# Replacements in a minibinder against the ThsB TIR-like domain

The target is the Thoeris protein ThsB TIR-like domain-containing protein from Actinomycetota.

Target sequence: MPKRVFVSFDYDYDKSLKEFLIGQAKNPDSPFEVHDWSIKKASSDWKVKARARIRASDVVIVICGKHTNKAAGVAIELQIAQEEGIDYFLLNGYSGQTGKKPTAAKASDKLYKWTWPNLKTLVGGAR

Starting binder sequence: SDERFFRLQEEENKVLAARIKAAKTDAEKEQAVEDFVQFAERKFPDHPLSKKFRRIFEVMIEHGLAFNYFVYYVIYLLEKYR

Predicted starting complex, target first:
């Protein structure tokens, strides 16, 4: 059974990285599926909707780009995952550089390298 | 208007997949992706997805992402925007 993934990312800077991750999930051997929730509803209750979607997920993947430490929406989504007890991990948006962690990240939260083998093991719960 | 674009890019993506599978080096994979992107730019210079292919290729280079996965990104885009 594929794991249900919620992808948290910086809308202003990292939309292309999120789209690439969704594309990787189309790999025939993908152990996970992603719903593309990039179209915001015209609603002031986005946090309530984000909480429902995160609660329905098996794991949250946080894409860490150049500005993610300043992305309030990412910090809120990660905080929701923490409050709801939903598993999560931080994915480095760079190969040769270090992405920025969201402000809600714990000191113990590792920033994992973005490779397909690594994604498959991380989604399965390996930390 | 868009039907010709989607048919040709689907066929080009199959060619890309075969070239990536046969490639022995990352340089050969990169060239295969460049050729795919250039085909779209030459044949469909005004199509918004032609620019998006170029941008994602640039992202892959910047982030050091494996070119093997570009094929699946194209499948996603063609599915999303058809």

All structures and outcomes below are computed rather than measured, so real binding may differ.

## Step 1: M60Y/Y76R

The double replacement M60Y/Y76R is predicted to be strongly deleterious. In the starting binder, M60 on helix 3 rests against target F20, while Y76 on helix 4 lies across target E19, I22, G23 and K26 and hydrogen-bonds to D36. The variant cannot be placed reliably on the target. Tyrosine may crowd F20, and arginine may substitute poorly for a well-packed ring, but the two effects cannot be separated. The starting design remains the running best.

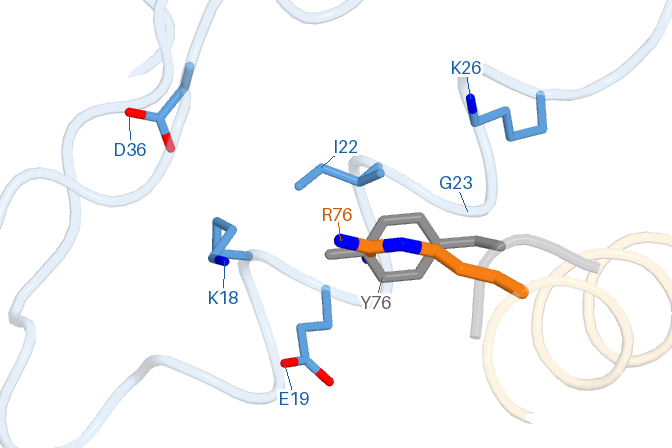
Y76R, with the old side chain in gray, the new one in orange and target K18, E19, I22, G23, K26 and D36 in blue. In every panel, a dashed line is a polar contact in that particular model; the text follows the consensus of the predictions, so the two can differ.

## Step 2: Y72S

Predicted binding is weaker with Y72S. The tyrosine, on helix 4, covers target K26, N27 and P28, where a helix gives way to a loop. No dependable arrangement of the complex emerges with serine, which is probably too small to cover this surface. Y72 is retained.

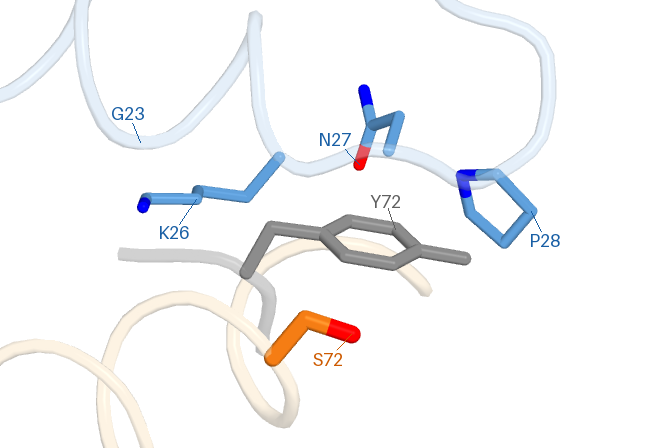
Y72S beside target G23, K26, N27 and P28.

## Step 3: Y69I/K80R

Together, Y69I/K80R are predicted to stabilize the complex greatly. Both positions lie on helix 4. Y69 contacts target Q24 and W116, whereas I69 contacts F20 and Q24, and binder V59 now also meets F20. K80 forms salt bridges with target E19 and D36 but sits near the positive K18; R80 keeps only the bridge to D36.

Binder I56 loses contact with target S16, binder Y72 with target P28, and binder Y76 gives up its hydrogen bond to target D36. Better nonpolar packing around F20 or less repulsion from K18 could outweigh these losses, although this step alone credits neither replacement. The variant becomes the running best.

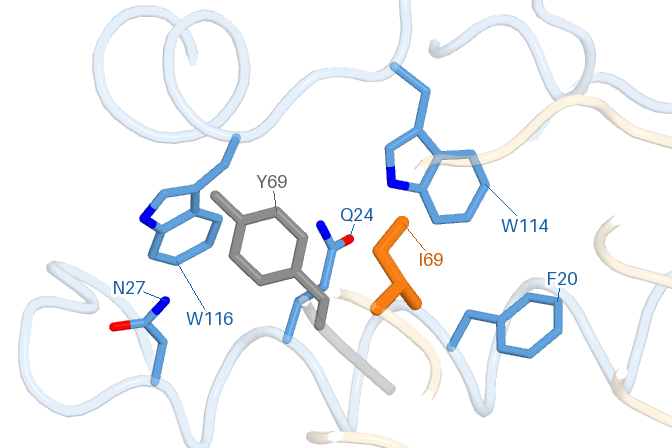
Y69I among target F20, Q24, N27, W114 and W116.

## Step 4: E79Q

E79Q makes predicted binding much weaker. E79, near the end of helix 4, forms a salt bridge with target K26, which glutamine only grazes. Because the two side chains are similar in size, the negative charge appears to be what matters. The running best keeps E79.

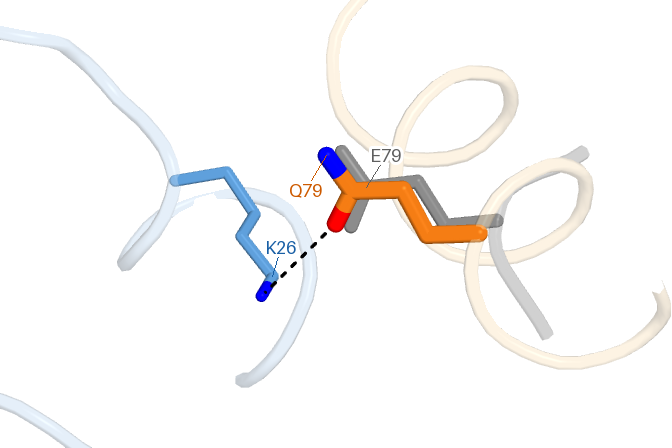
E79Q opposite target K26.

## Step 5: M60L

M60L is predicted to be highly beneficial. Both methionine and leucine at this helix 3 position lie against target F20, so the contacts alone do not explain the gain. One possibility is that leucine, being branched and less flexible, fits the aromatic ring with a smaller loss of freedom. L60 is carried forward.

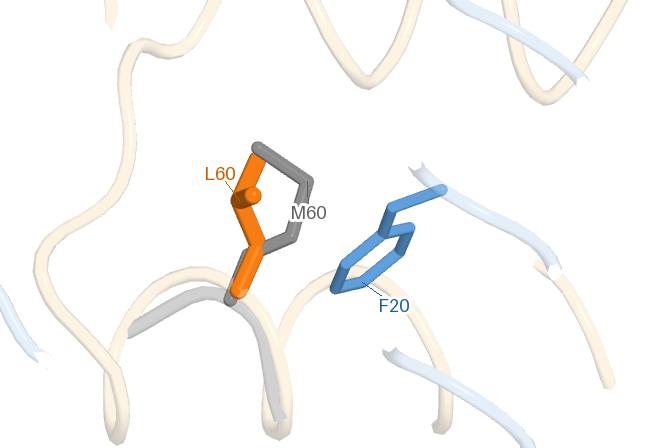
M60L next to target F20.

## Step 6: R80K

The reversion R80K is predicted to be neutral. The arginine's salt bridge to target D36 disappears, and the lysine makes only marginal contact with target E19. That bridge therefore seems dispensable, which points to Y69I as the main source of the gain in step 3. The running best retains R80.

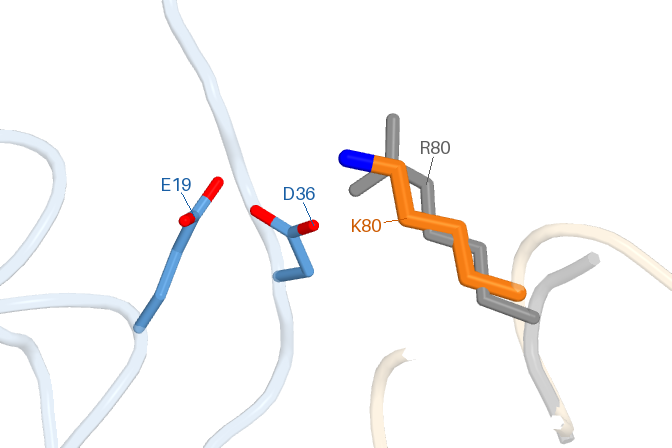
R80K with target E19 and D36.

## Step 7: L60E

L60E is predicted to destabilize the complex severely. Glutamate still reaches target F20, and binder H63 gains a contact with target G93. However, a carboxylate beside a phenyl ring probably sheds water without finding a compensating partner, so keeping the contact does not preserve its value. L60 stays.

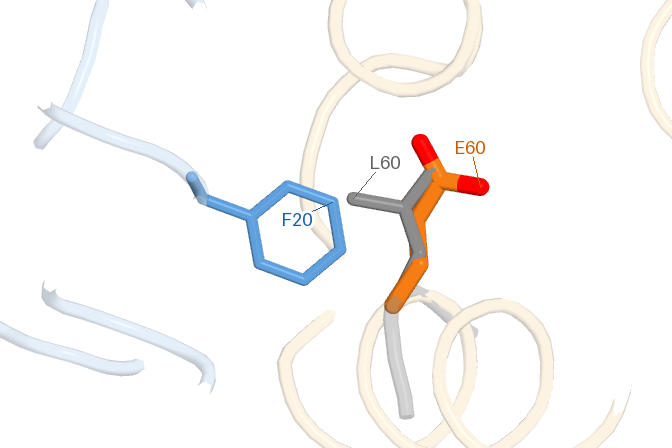
L60E next to target F20.

## Step 8: Y72I

The replacement Y72I is predicted to be deleterious. In the running best, Y72 spans target G23, K26, N27 and P28, while isoleucine reaches only G23 and N27. Further along helix 4, Y76 loses contact with target E19, and E79 loses its salt bridge to target K26. Taken with Y72S, this suggests that the site needs the breadth of a ring and that hydrophobicity alone is insufficient. The replacement is dropped.

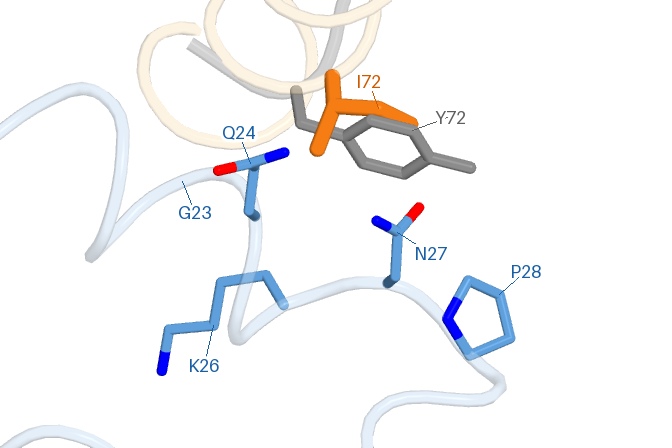
Y72I beside target G23, Q24, K26, N27 and P28.

## Step 9: Y76E

With Y76E, predicted binding is far weaker. The tyrosine lies against target E19, I22 and K26; glutamate retains only I22, although binder V59 gains a contact with target S16. The likely cost is the loss of a broad packing surface, perhaps compounded by a negative charge near target E19 and D36. Y76 remains in place.

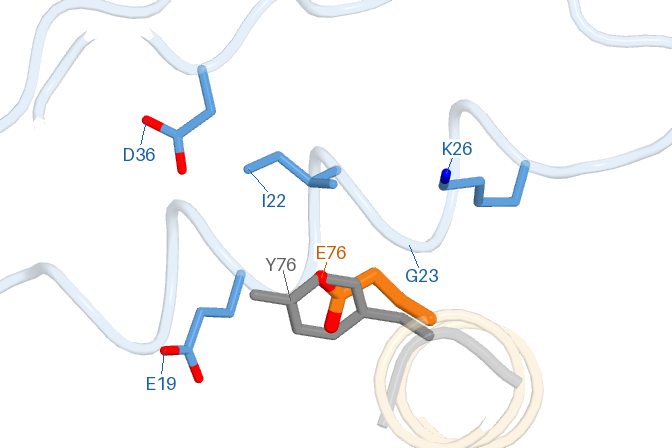
Y76E among target E19, I22, G23, K26 and D36.

## Step 10: R55K/H63A

R55K/H63A leaves predicted binding essentially unchanged. Both positions are on helix 3, and neither arginine nor lysine at 55 engages the target consistently. H63 contacts target L17 and Y94, hydrogen-bonds to the G93 backbone, and pairs its own backbone with that of S95. A63 loses L17 and G93 but keeps the rest and adds a hydrogen bond from its backbone to S95.

Elsewhere, binder E62 meets target Y94 and binder Y72 hydrogen-bonds to target N27, while binder L65 and Y73 lose target F20 and E19, respectively. These shifts may roughly cancel. Neither replacement is kept.

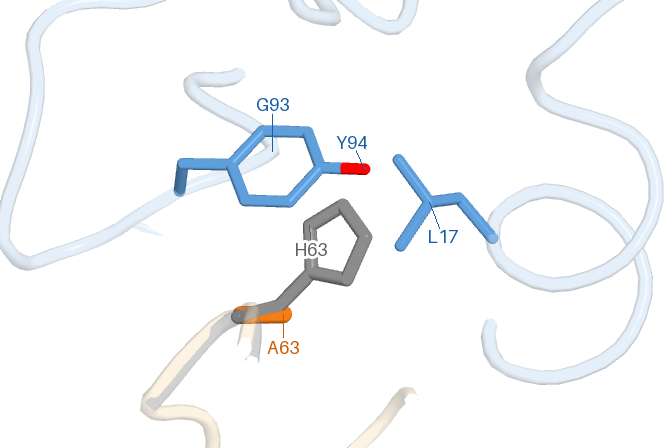
H63A near target L17, G93 and Y94.

## Step 11: H63Y/L65M

A large destabilization of the complex is predicted for H63Y/L65M. Y63 keeps the contacts with target L17, Y94 and S95, but exchanges the hydrogen bond to G93 for one to D14. M65, in the loop after helix 3, touches target F20 and W114 just as leucine does, and binder Y72 gains a hydrogen bond to target N27. These contacts offer no clear explanation, and neither replacement can be singled out. The running best is unchanged.

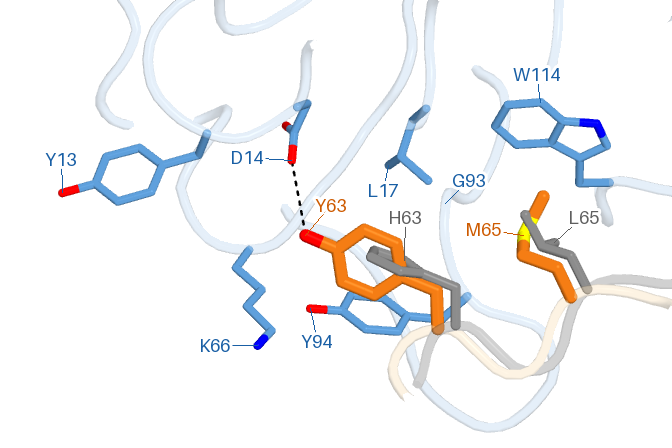
H63Y/L65M with target Y13, D14, L17, K66, G93, Y94 and W114.

## Step 12: H63A

On its own, H63A is predicted to be neutral. Alanine again gives up target L17 and G93, keeps Y94 and extends its backbone hydrogen bonding with S95. Binder E62 gains target Y94, and binder L65 loses target F20. Position 63 may thus contribute more through its main chain than through the imidazole ring. H63 is retained.

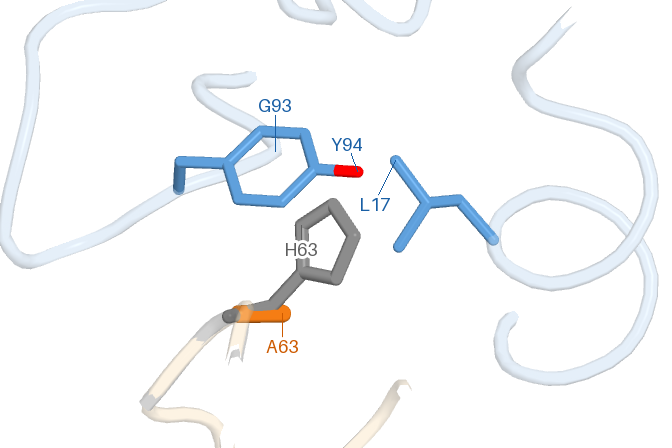
H63A beside target L17, G93 and Y94.

## Step 13: E62V

Predicted binding is about the same with E62V. Although this helix 3 glutamate forms a salt bridge with target K66 in the starting design, it only brushes K66 and Y94 in the running best. Valine makes similarly faint contact with Y94, so there is apparently little to lose here. E62 stays.

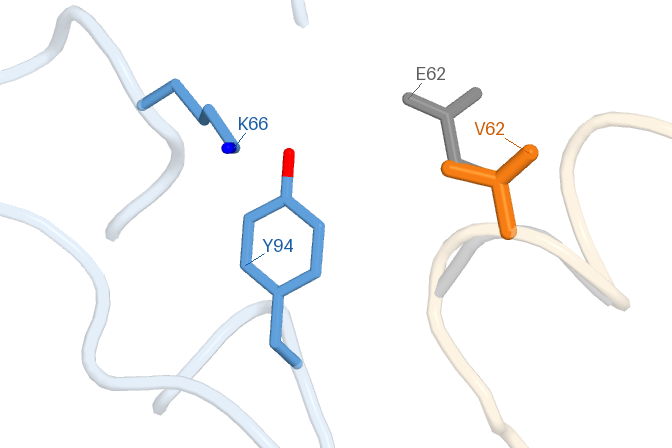
E62V near target K66 and Y94.

## Step 14: I69Y

The reversion I69Y is predicted to be strongly deleterious. Like isoleucine, tyrosine contacts target F20 and Q24, and it adds hydrogen bonds to Q24 and the W116 backbone. Binder Y72 also gains one to target N27. The extra bonds do not account for the outcome; a compact aliphatic side chain may simply fit beside F20 better than a long, polar-tipped ring. This step isolates the benefit of I69, which is kept.

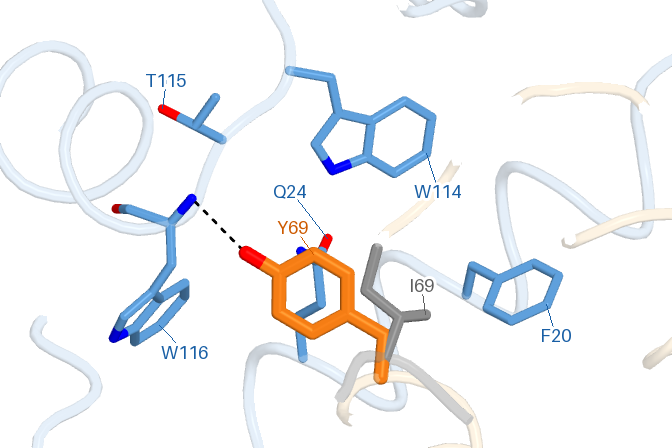
I69Y among target F20, Q24, W114, T115 and W116.

## Step 15: I56D

Predicted binding is stronger with I56D. On helix 3, I56 contacts only target F20. Aspartate keeps that contact and adds a hydrogen bond to target S16, although it lies near the like charge of target E19. Binder V59 and H63 gain packing against target S16 and G93, respectively, while binder L65 loses F20. A short hydrogen-bond acceptor plausibly suits this polar edge of the hydrophobic patch well enough to offset the repulsion. D56 joins the running best.

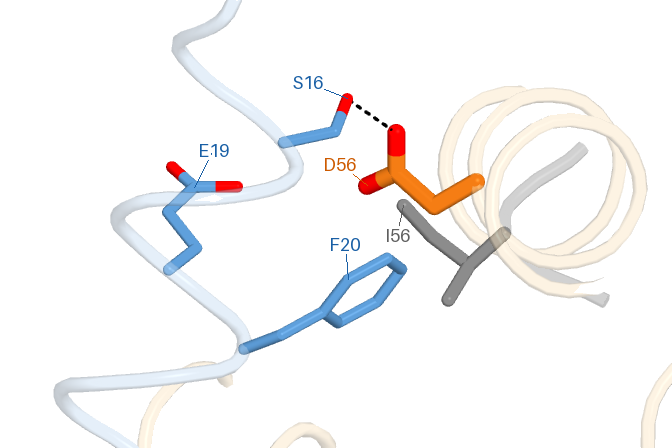
I56D with target S16, E19 and F20.

## Step 16: H63V

H63V has no appreciable effect on predicted binding. Valine loses the histidine's contacts with target G93 but retains L17 and Y94, and its backbone gains a further hydrogen bond to S95. Binder Y72 also picks up target P28. As with alanine, a smaller side chain seems acceptable while the backbone pairing persists. The running best keeps H63.

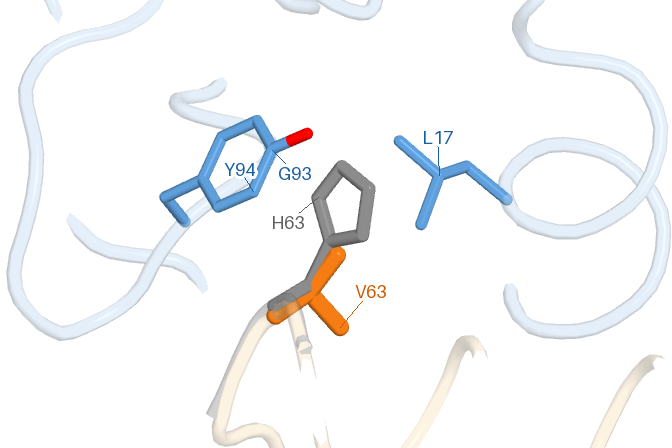
H63V near target L17, G93 and Y94.

## Step 17: G64Q

G64Q is predicted to be neutral. G64, in the loop after helix 3, hydrogen-bonds through its backbone to target S95. Glutamine instead bonds to the backbone of target G96, and binder H63 loses its packing against target G93. One polar contact appears to substitute for another, and the replacement is not carried forward.

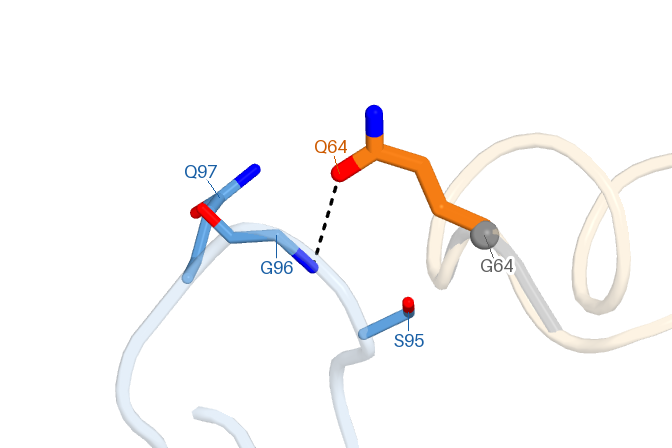
G64Q beside target S95, G96 and Q97.

## Step 18: K52Y/L65Y

K52Y/L65Y is predicted to destabilize the complex. K52 on helix 3 forms a salt bridge with target E19, whereas Y52 has no stable partner. In the loop, L65 touches only target W114, while Y65 lies against Y94, S95, K113 and W114 and hydrogen-bonds to the backbones of N92 and W114. Binder E62 gains a salt bridge to target K66 and a contact with Y94, and the binder H63 backbone adds a hydrogen bond to target S95.

The lost bridge to E19 may outweigh these additions, or the larger ring may strain the loop; the paired replacements leave this unresolved. Neither is kept.

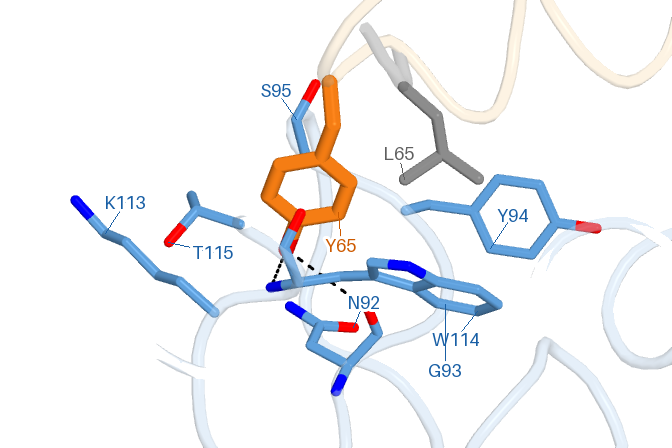
L65Y among target N92, G93, Y94, S95, K113, W114 and T115.

## Final design: I56D/M60L/Y69I/K80R

The best design in the series carries I56D/M60L/Y69I/K80R. Its interface is modelled with confidence, and its predicted binding is far stronger than that of the starting design.

Final binder sequence: SDERFFRLQEEENKVLAARIKAAKTDAEKEQAVEDFVQFAERKFPDHPLSKKFRRDFEVLIEHGLAFNIFVYYVIYLLERYR

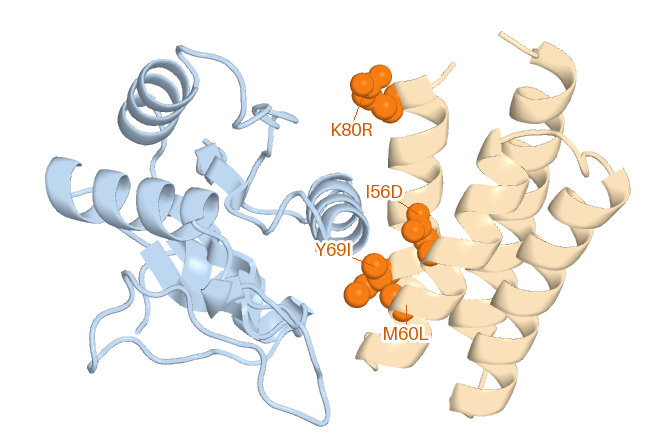
The final complex, with the target in pale blue, the binder in pale orange and the side chains that differ from the start as orange spheres.

The predictions favor a binder that surrounds target F20 with compact aliphatic side chains, leucine at 60 and isoleucine at 69, and offers aspartate at 56 to the neighboring target S16. Along helix 4, they favor tyrosines at 72 and 76 to cover the target surface from E19 to N27, and a negative charge at 79 opposite target K26. Binder positions 62, 63, 64 and 80 are more permissive, with the backbone at 63 pairing with target S95 whether the side chain is histidine, alanine or valine.

The predictions disfavor glutamate at 60 or 76, tyrosine at 69, smaller nonaromatic side chains at 72 and loss of the charge at 79. Keeping K52 and L65 and avoiding tyrosine at 63 is also prudent, although that evidence comes only from paired replacements.